The binder, a nanobody, covered a patch of ketosteroid isomerase made up of several strands, the loops beside them and part of a helix. Aromatic and aliphatic side chains lay there alongside acidic and basic ones. All structures and outcomes here were predicted by computation rather than measured, and real binding may differ.

Target sequence: MSQNVPVPTALRAFIDATNSGDSAAFVDVFTHDAVLDDWGRVFHGHDGIATWNSTDNIGVRSHFELVGLERTDDPARVVATLAVTGGGYNGTGPMTFEFRGDRIARLVIAPAK

Starting nanobody sequence: QVQLQESGGGLVQPGGSLRLSCAASGSISRISDFGWYRQAPGKQREQVATIERGGTATYADSVKGRFTISRDNAKNTVYLQMNSLKPEDTAVYYCNALYKVGPFDGAESWGQGTQVTVSS

Residues are numbered sequentially along each chain, not by an antibody scheme. All mutations were in the binder. Each design was made from and compared with the baseline, the best design up to that point.

## Design 1: K100L

K100, in the binder's CDR3, formed salt bridges with the target's D38 and D56, packed against W39 and lay near the like-charged R41. With leucine there, predicted affinity was far lower. No reliable pose emerged. Leucine is greasy like the lysine stem but has no charged tip, so losing the pairing with the target's acids was the likely cause.

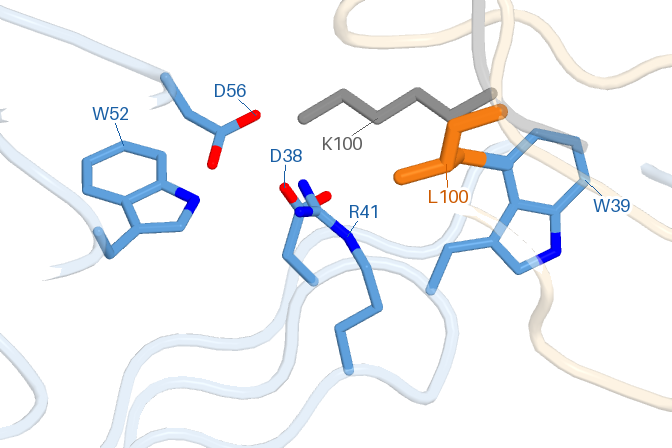
K100L beside target residues D38, W39, R41 and D56, with the old side chain in gray, the new one in orange and the target's residues in blue. Each close-up shows one of several predicted models, with close polar atoms joined by dashes; only those that persist from model to model count as bonds in the text.

## Design 2: S29D

In CDR1, S29 only grazed the target's R41. Changing it to aspartate improved predicted binding, and S29D entered the baseline. The new side chain was just as loosely engaged, so contacts did not explain the gain. A negative charge may have attracted R41 from a distance.

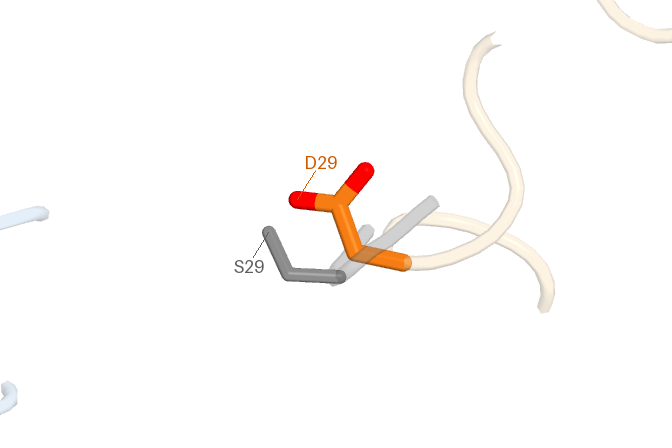
Close-up of S29D, with no target residue near enough to be drawn.

## Design 3: K100Y and F104W

K100 paired with the target's D38 and rested on W39. F104, also in CDR3, lay against the target's V84, G91 to M95 and I109, with a backbone hydrogen bond to A112. Computed binding went down, and the baseline stayed.

The pose shifted. Y100 packed on the target's W39 and R41 without a salt bridge, while W104 moved toward W52, D56 and F64, leaving G91 to P94 and A112. Losing the lysine may have let the loop slip, though the mutations were not separated.

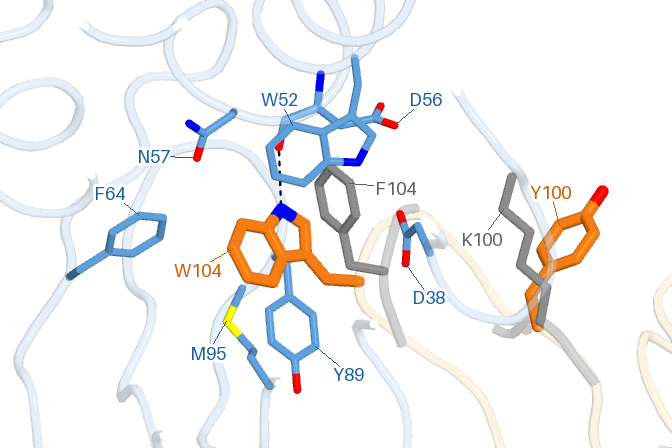
F104W and K100Y near target residues D38, W52, D56, F64 and Y89, with the old binder laid onto the new pose.

## Design 4: S32D and F104S

The binder's S32 sat against the target's W39, and F104 covered the surface around G91 to M95. This pair was predicted to be strongly deleterious and was dropped. The complex could not be modelled with confidence. Serine would leave the ring's site largely empty, and aspartate would put a charge against a tryptophan; either could have been responsible.

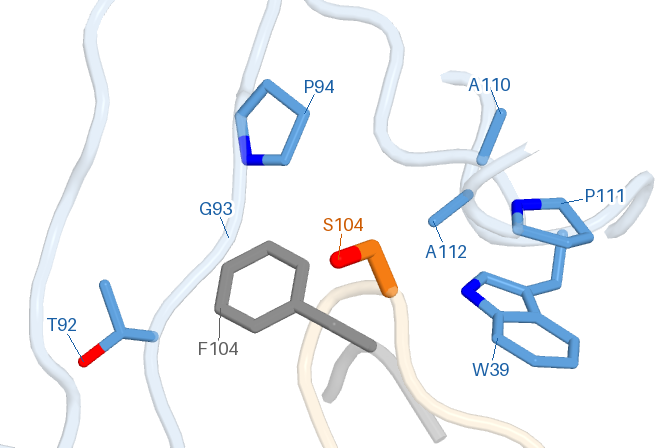
F104S with target residues W39, T92 to P94 and A110 to A112.

## Design 5: R30F and G106T

R30, in CDR1, made a salt bridge to the target's D56 and a hydrogen bond to Y89, close to the positive R41. G106, in CDR3, brushed W39. The result was a poorer predicted binder and was not kept.

Both new side chains packed on the target's W39, and F30 also met R41, but the binder's R53 came away from G40 and R41. Phenylalanine cannot form a salt bridge with D56, and the added packing may not have made up for that.

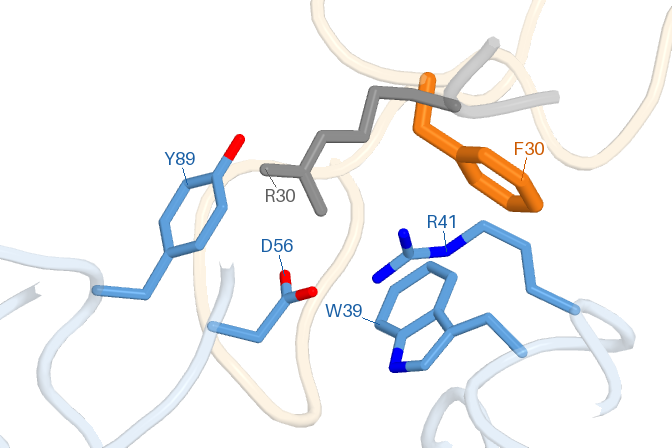
R30F among target residues W39, R41, D56 and Y89.

## Design 6: G102D and F104V

G102, in CDR3, made light contact with the target's W39 and Y89, while F104 spread across V84 and G91 to M95. Predicted binding was sharply reduced, leaving the baseline as it was. No dependable pose was found. Valine is hydrophobic but probably too short to replace the ring, and giving up glycine may also have strained the loop.

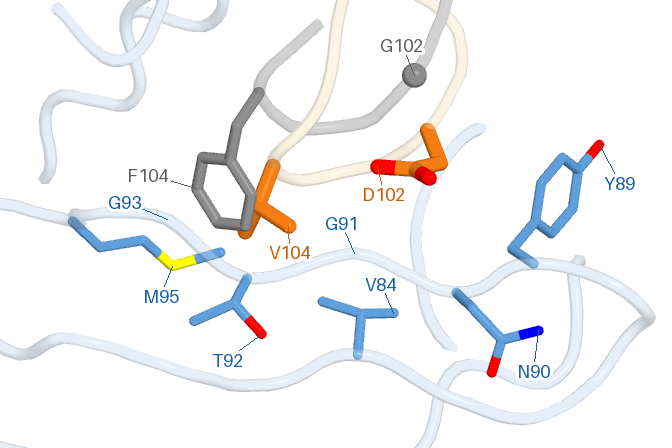
F104V and G102D near target residues V84 and Y89 to G93.

## Design 7: P103M and F104W

P103, in CDR3, packed on the target's V84, Y89 and N90 and hydrogen-bonded to W39 through its backbone. Its neighbor F104 occupied the G91 to M95 surface. Predicted affinity was higher, and both mutations were carried forward.

M103 kept the W39 bond and packed on the target's Y89, M95 and I109. W104 stayed in the phenylalanine's site, reached L82 and added a hydrogen bond to the P94 backbone. A flexible hydrophobic chain beside a broader ring probably filled this region better. Unlike in design 3, the binder retained K100, which may have helped hold W104 in place.

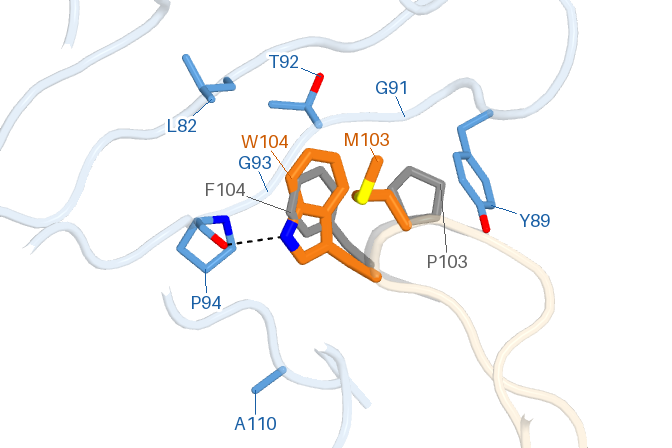
F104W and P103M against target residues L82, Y89 and G91 to P94.

## Design 8: R30K and R53L

R30 paired with the target's D56 near R41, and R53, in CDR2, lay against G40. The substitutions lowered predicted affinity and were discarded. K30 preserved the salt bridge and hydrogen-bonded to the target's Y89, while L53 packed on R41. These contacts offered no clear reason for the decline.

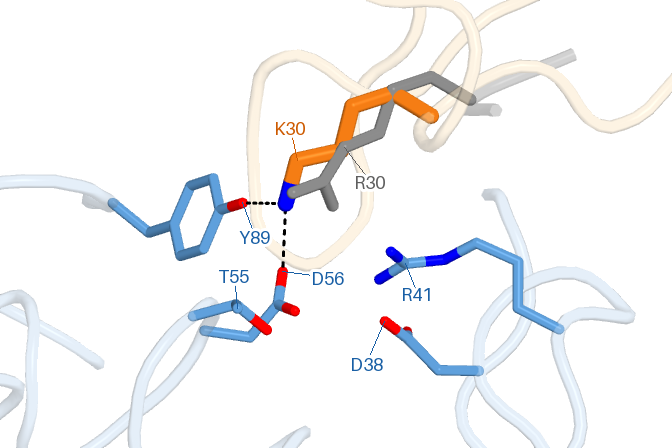
R30K with target residues D38, R41, T55, D56 and Y89.

## Design 9: M103Y

The binder's M103 packed on the target's Y89, M95 and I109. Tyrosine was predicted to be roughly neutral, so methionine stayed. Y103 extended to the target's W52 and F64 and hydrogen-bonded to N57, S62 and the D56 backbone. There was room for a ring, but the cost of taking its hydroxyl out of water may have offset the new interactions.

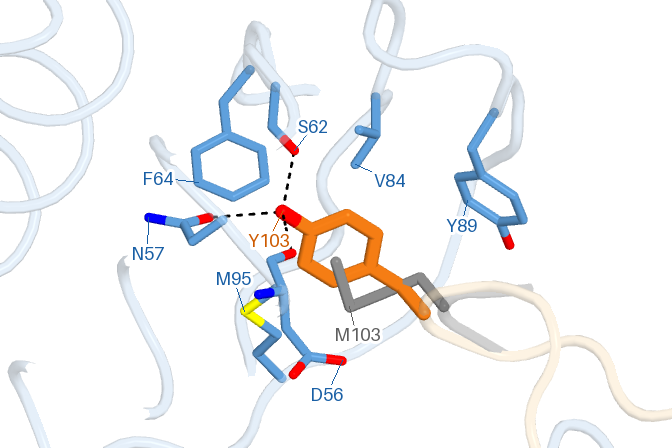
M103Y among target residues D56, N57, S62, F64 and Y89.

## Design 10: R30G and M103F

R30 supplied a salt bridge to the target's D56, and M103 lay against Y89, M95 and I109. Computed binding fell steeply, and neither mutation was retained. G30 had no lasting contact, whereas F103 added packing on the target's W52, F64 and V84. Since a similar ring had been tolerated at 103, removing the side chain at 30 was the likelier cause.

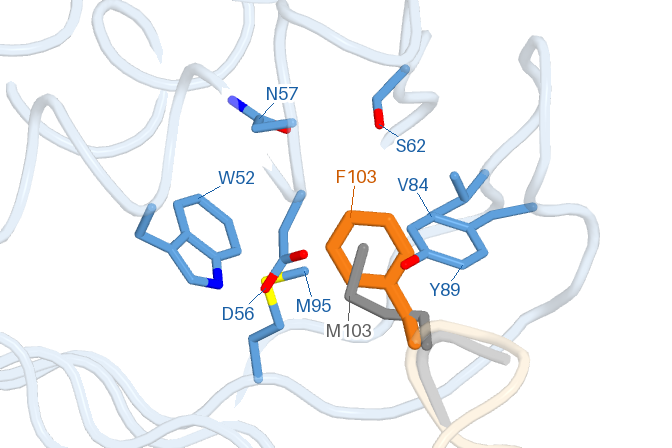
M103F with target residues W52, D56, V84, Y89 and M95.

## Design 11: R30Y and L98Y

R30 reached the target's D56 but sat near the like charge of R41. L98, in CDR3, scarcely met W39. This design was a better predicted binder and became the baseline.

Y30 hydrogen-bonded to the target's D38 and D56 and packed on both, as well as on R41 and Y89. Y98 packed against W39 and P111, and the binder's M103 gained a backbone bond with N90. Tyrosine at 30 plausibly satisfied the acids without repelling R41, using a hydroxyl that phenylalanine lacked. Its share of the gain could not be separated from that of Y98.

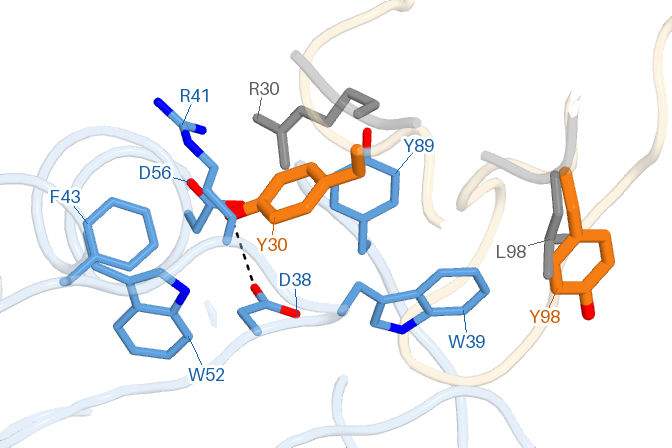
R30Y and L98Y near target residues D38, W39, R41, D56 and Y89.

## Design 12: R53H and W104Y

R53 packed on the target's G40 and R41. W104 covered V84, G91 to M95 and I109 and hydrogen-bonded to the P94 backbone. Predicted affinity was much lower, so the baseline held.

H53 made only glancing contact, and the binder's Y30 lost its bond to the target's D56. Y104 kept the packing but traded the P94 bond for bonds to the L82 and G93 backbones. Weaker support from CDR2 or a buried hydroxyl at 104 could each have contributed.

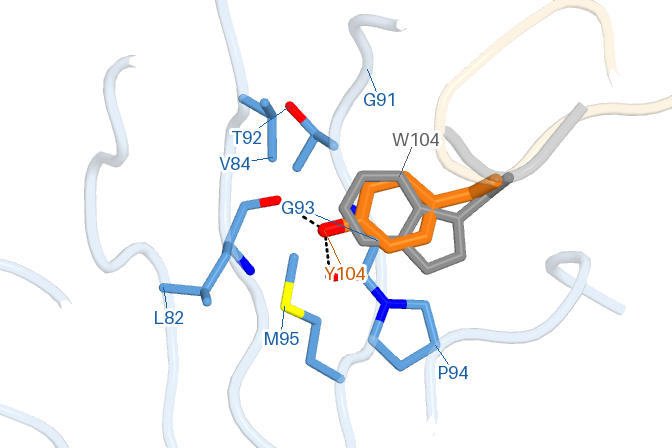
W104Y against target residues L82, V84 and G91 to M95.

## Design 13: D29S

The binder's D29, which lightly touched the target's R41, was returned to serine. Predicted binding was reduced, and aspartate was kept. S29 made the same faint contact. The result mirrored design 2 and again suggested an electrostatic effect acting over a distance.

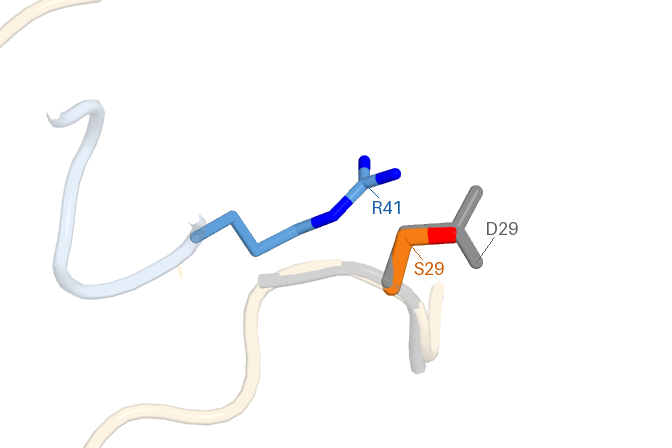
D29S beside the target's R41.

## Design 14: Y99F and M103W

Y99, in CDR3, skimmed the target's W39, while M103 packed on V84, Y89, N90 and I109 and shared a backbone bond with N90. The combination was predicted to be deleterious and was set aside.

F99 remained peripheral. W103 reached the target's W52 and F64 but lost N90, and the binder's Y30, S32 and R53 each gave up some packing. The bulky indole may have nudged the other loops out of position.

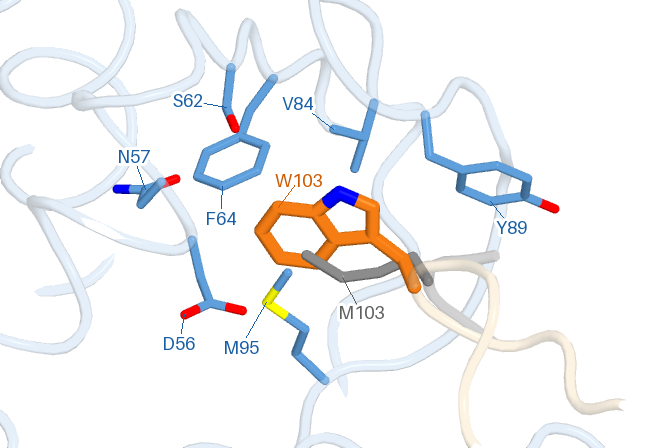
M103W among target residues D56, F64, V84, Y89 and M95.

## Design 15: Y30E and Y99W

Y30 bonded to the target's D38 and D56 and packed on R41 and Y89; Y99 had only a marginal contact with W39. Computed binding went down a long way, and the baseline was unchanged.

E30 formed a salt bridge with the target's R41 but lost the tyrosine's other contacts, while W99 stayed at the margin. Glutamate was probably a poor match for a site that also held D38 and D56.

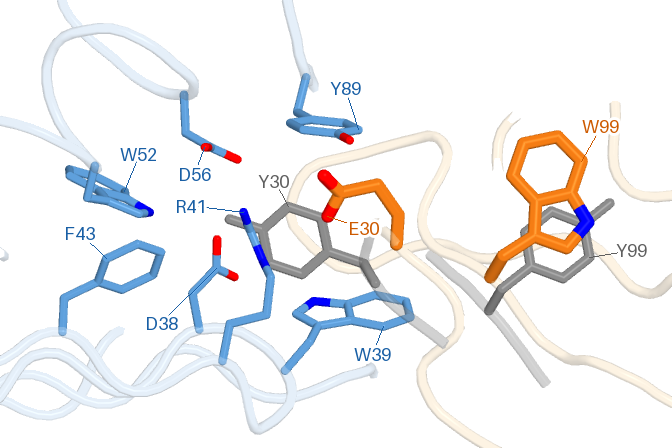
Y30E and Y99W near target residues D38, W39, R41 and D56.

## Design 16: K100I and G106W

K100 held its salt bridge to the target's D38 and packed on W39 and Y89, and G106 just reached W39. This was a far poorer predicted binder and was not adopted. Its placement on the target was uncertain. As with leucine at 100, the missing charge was a likely cause, though tryptophan at 106 may also have crowded the loop.

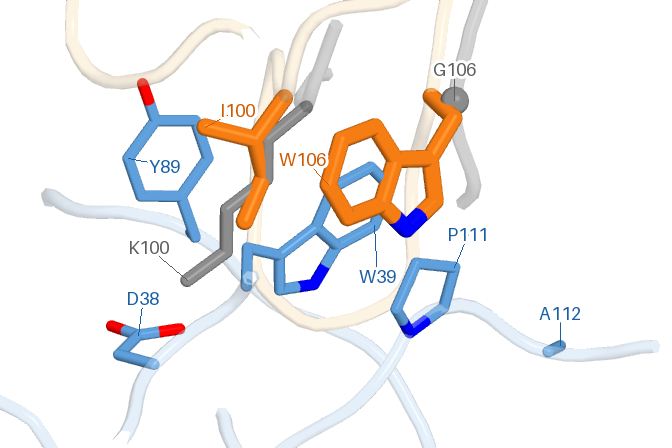
K100I and G106W laid onto the earlier design's pose, with target residues D38, W39, Y89, P111 and A112.

## Design 17: Y30G and G54S

Y30 lay among the target's D38, R41, D56 and Y89, whereas G54, in CDR2, had no persistent contact. Predicted binding was greatly reduced, and both mutations were rejected. Neither new residue engaged the target steadily, and the binder's M103 stopped packing on N90. As in design 10, emptying position 30 was the most plausible explanation.

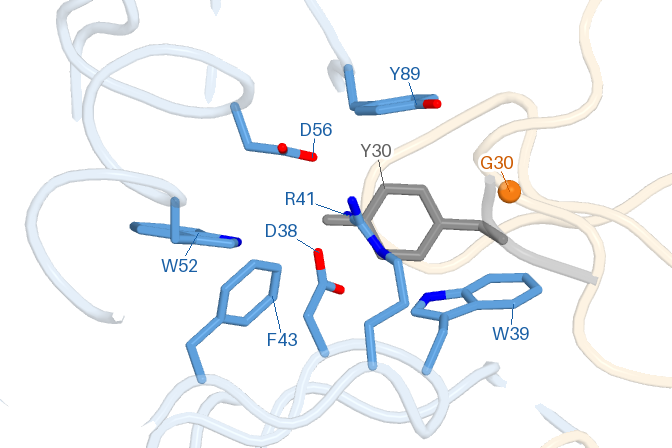
Y30G with target residues D38, W39, R41, D56 and Y89.

## The final design

Design 11 was the best overall, carrying S29D, R30Y, L98Y, P103M and F104W. Its predicted affinity was far higher than that of the starting nanobody, and its interface was modelled with confidence.

Final sequence: QVQLQESGGGLVQPGGSLRLSCAASGSIDYISDFGWYRQAPGKQREQVATIERGGTATYADSVKGRFTISRDNAKNTVYLQMNSLKPEDTAVYYCNAYYKVGMWDGAESWGQGTQVTVSS

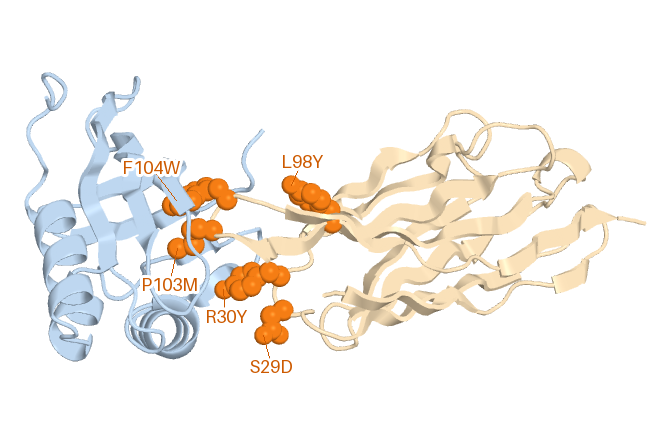
The whole final complex, with the target in pale blue, the binder in pale orange and the side chains that differ from the start as orange spheres.

## What the target wanted

The predictions favored an interface carried by binder positions 30, 100, 103 and 104. They favored lysine at 100, pairing with the target's D38 and resting on W39, and tyrosine at 30, hydrogen-bonding to D38 and D56 without bringing a positive charge to R41. Position 104 suited a large aromatic over the target's G91 to M95, with tryptophan in the best design, accompanied by methionine at 103. Larger rings fitted at 103 but brought no predicted gain.

Around this core, the predictions favored aspartate at 29 near the target's R41, and the best design had tyrosine at 98 on W39 and P111 and arginine at 53 on G40 and R41. They argued against uncharged residues at 100, glycine or glutamate at 30, and small side chains at 104, with tyrosine there also suspect. Of these warnings, only leucine at 100 was tested alone; the rest were inferred from paired mutations.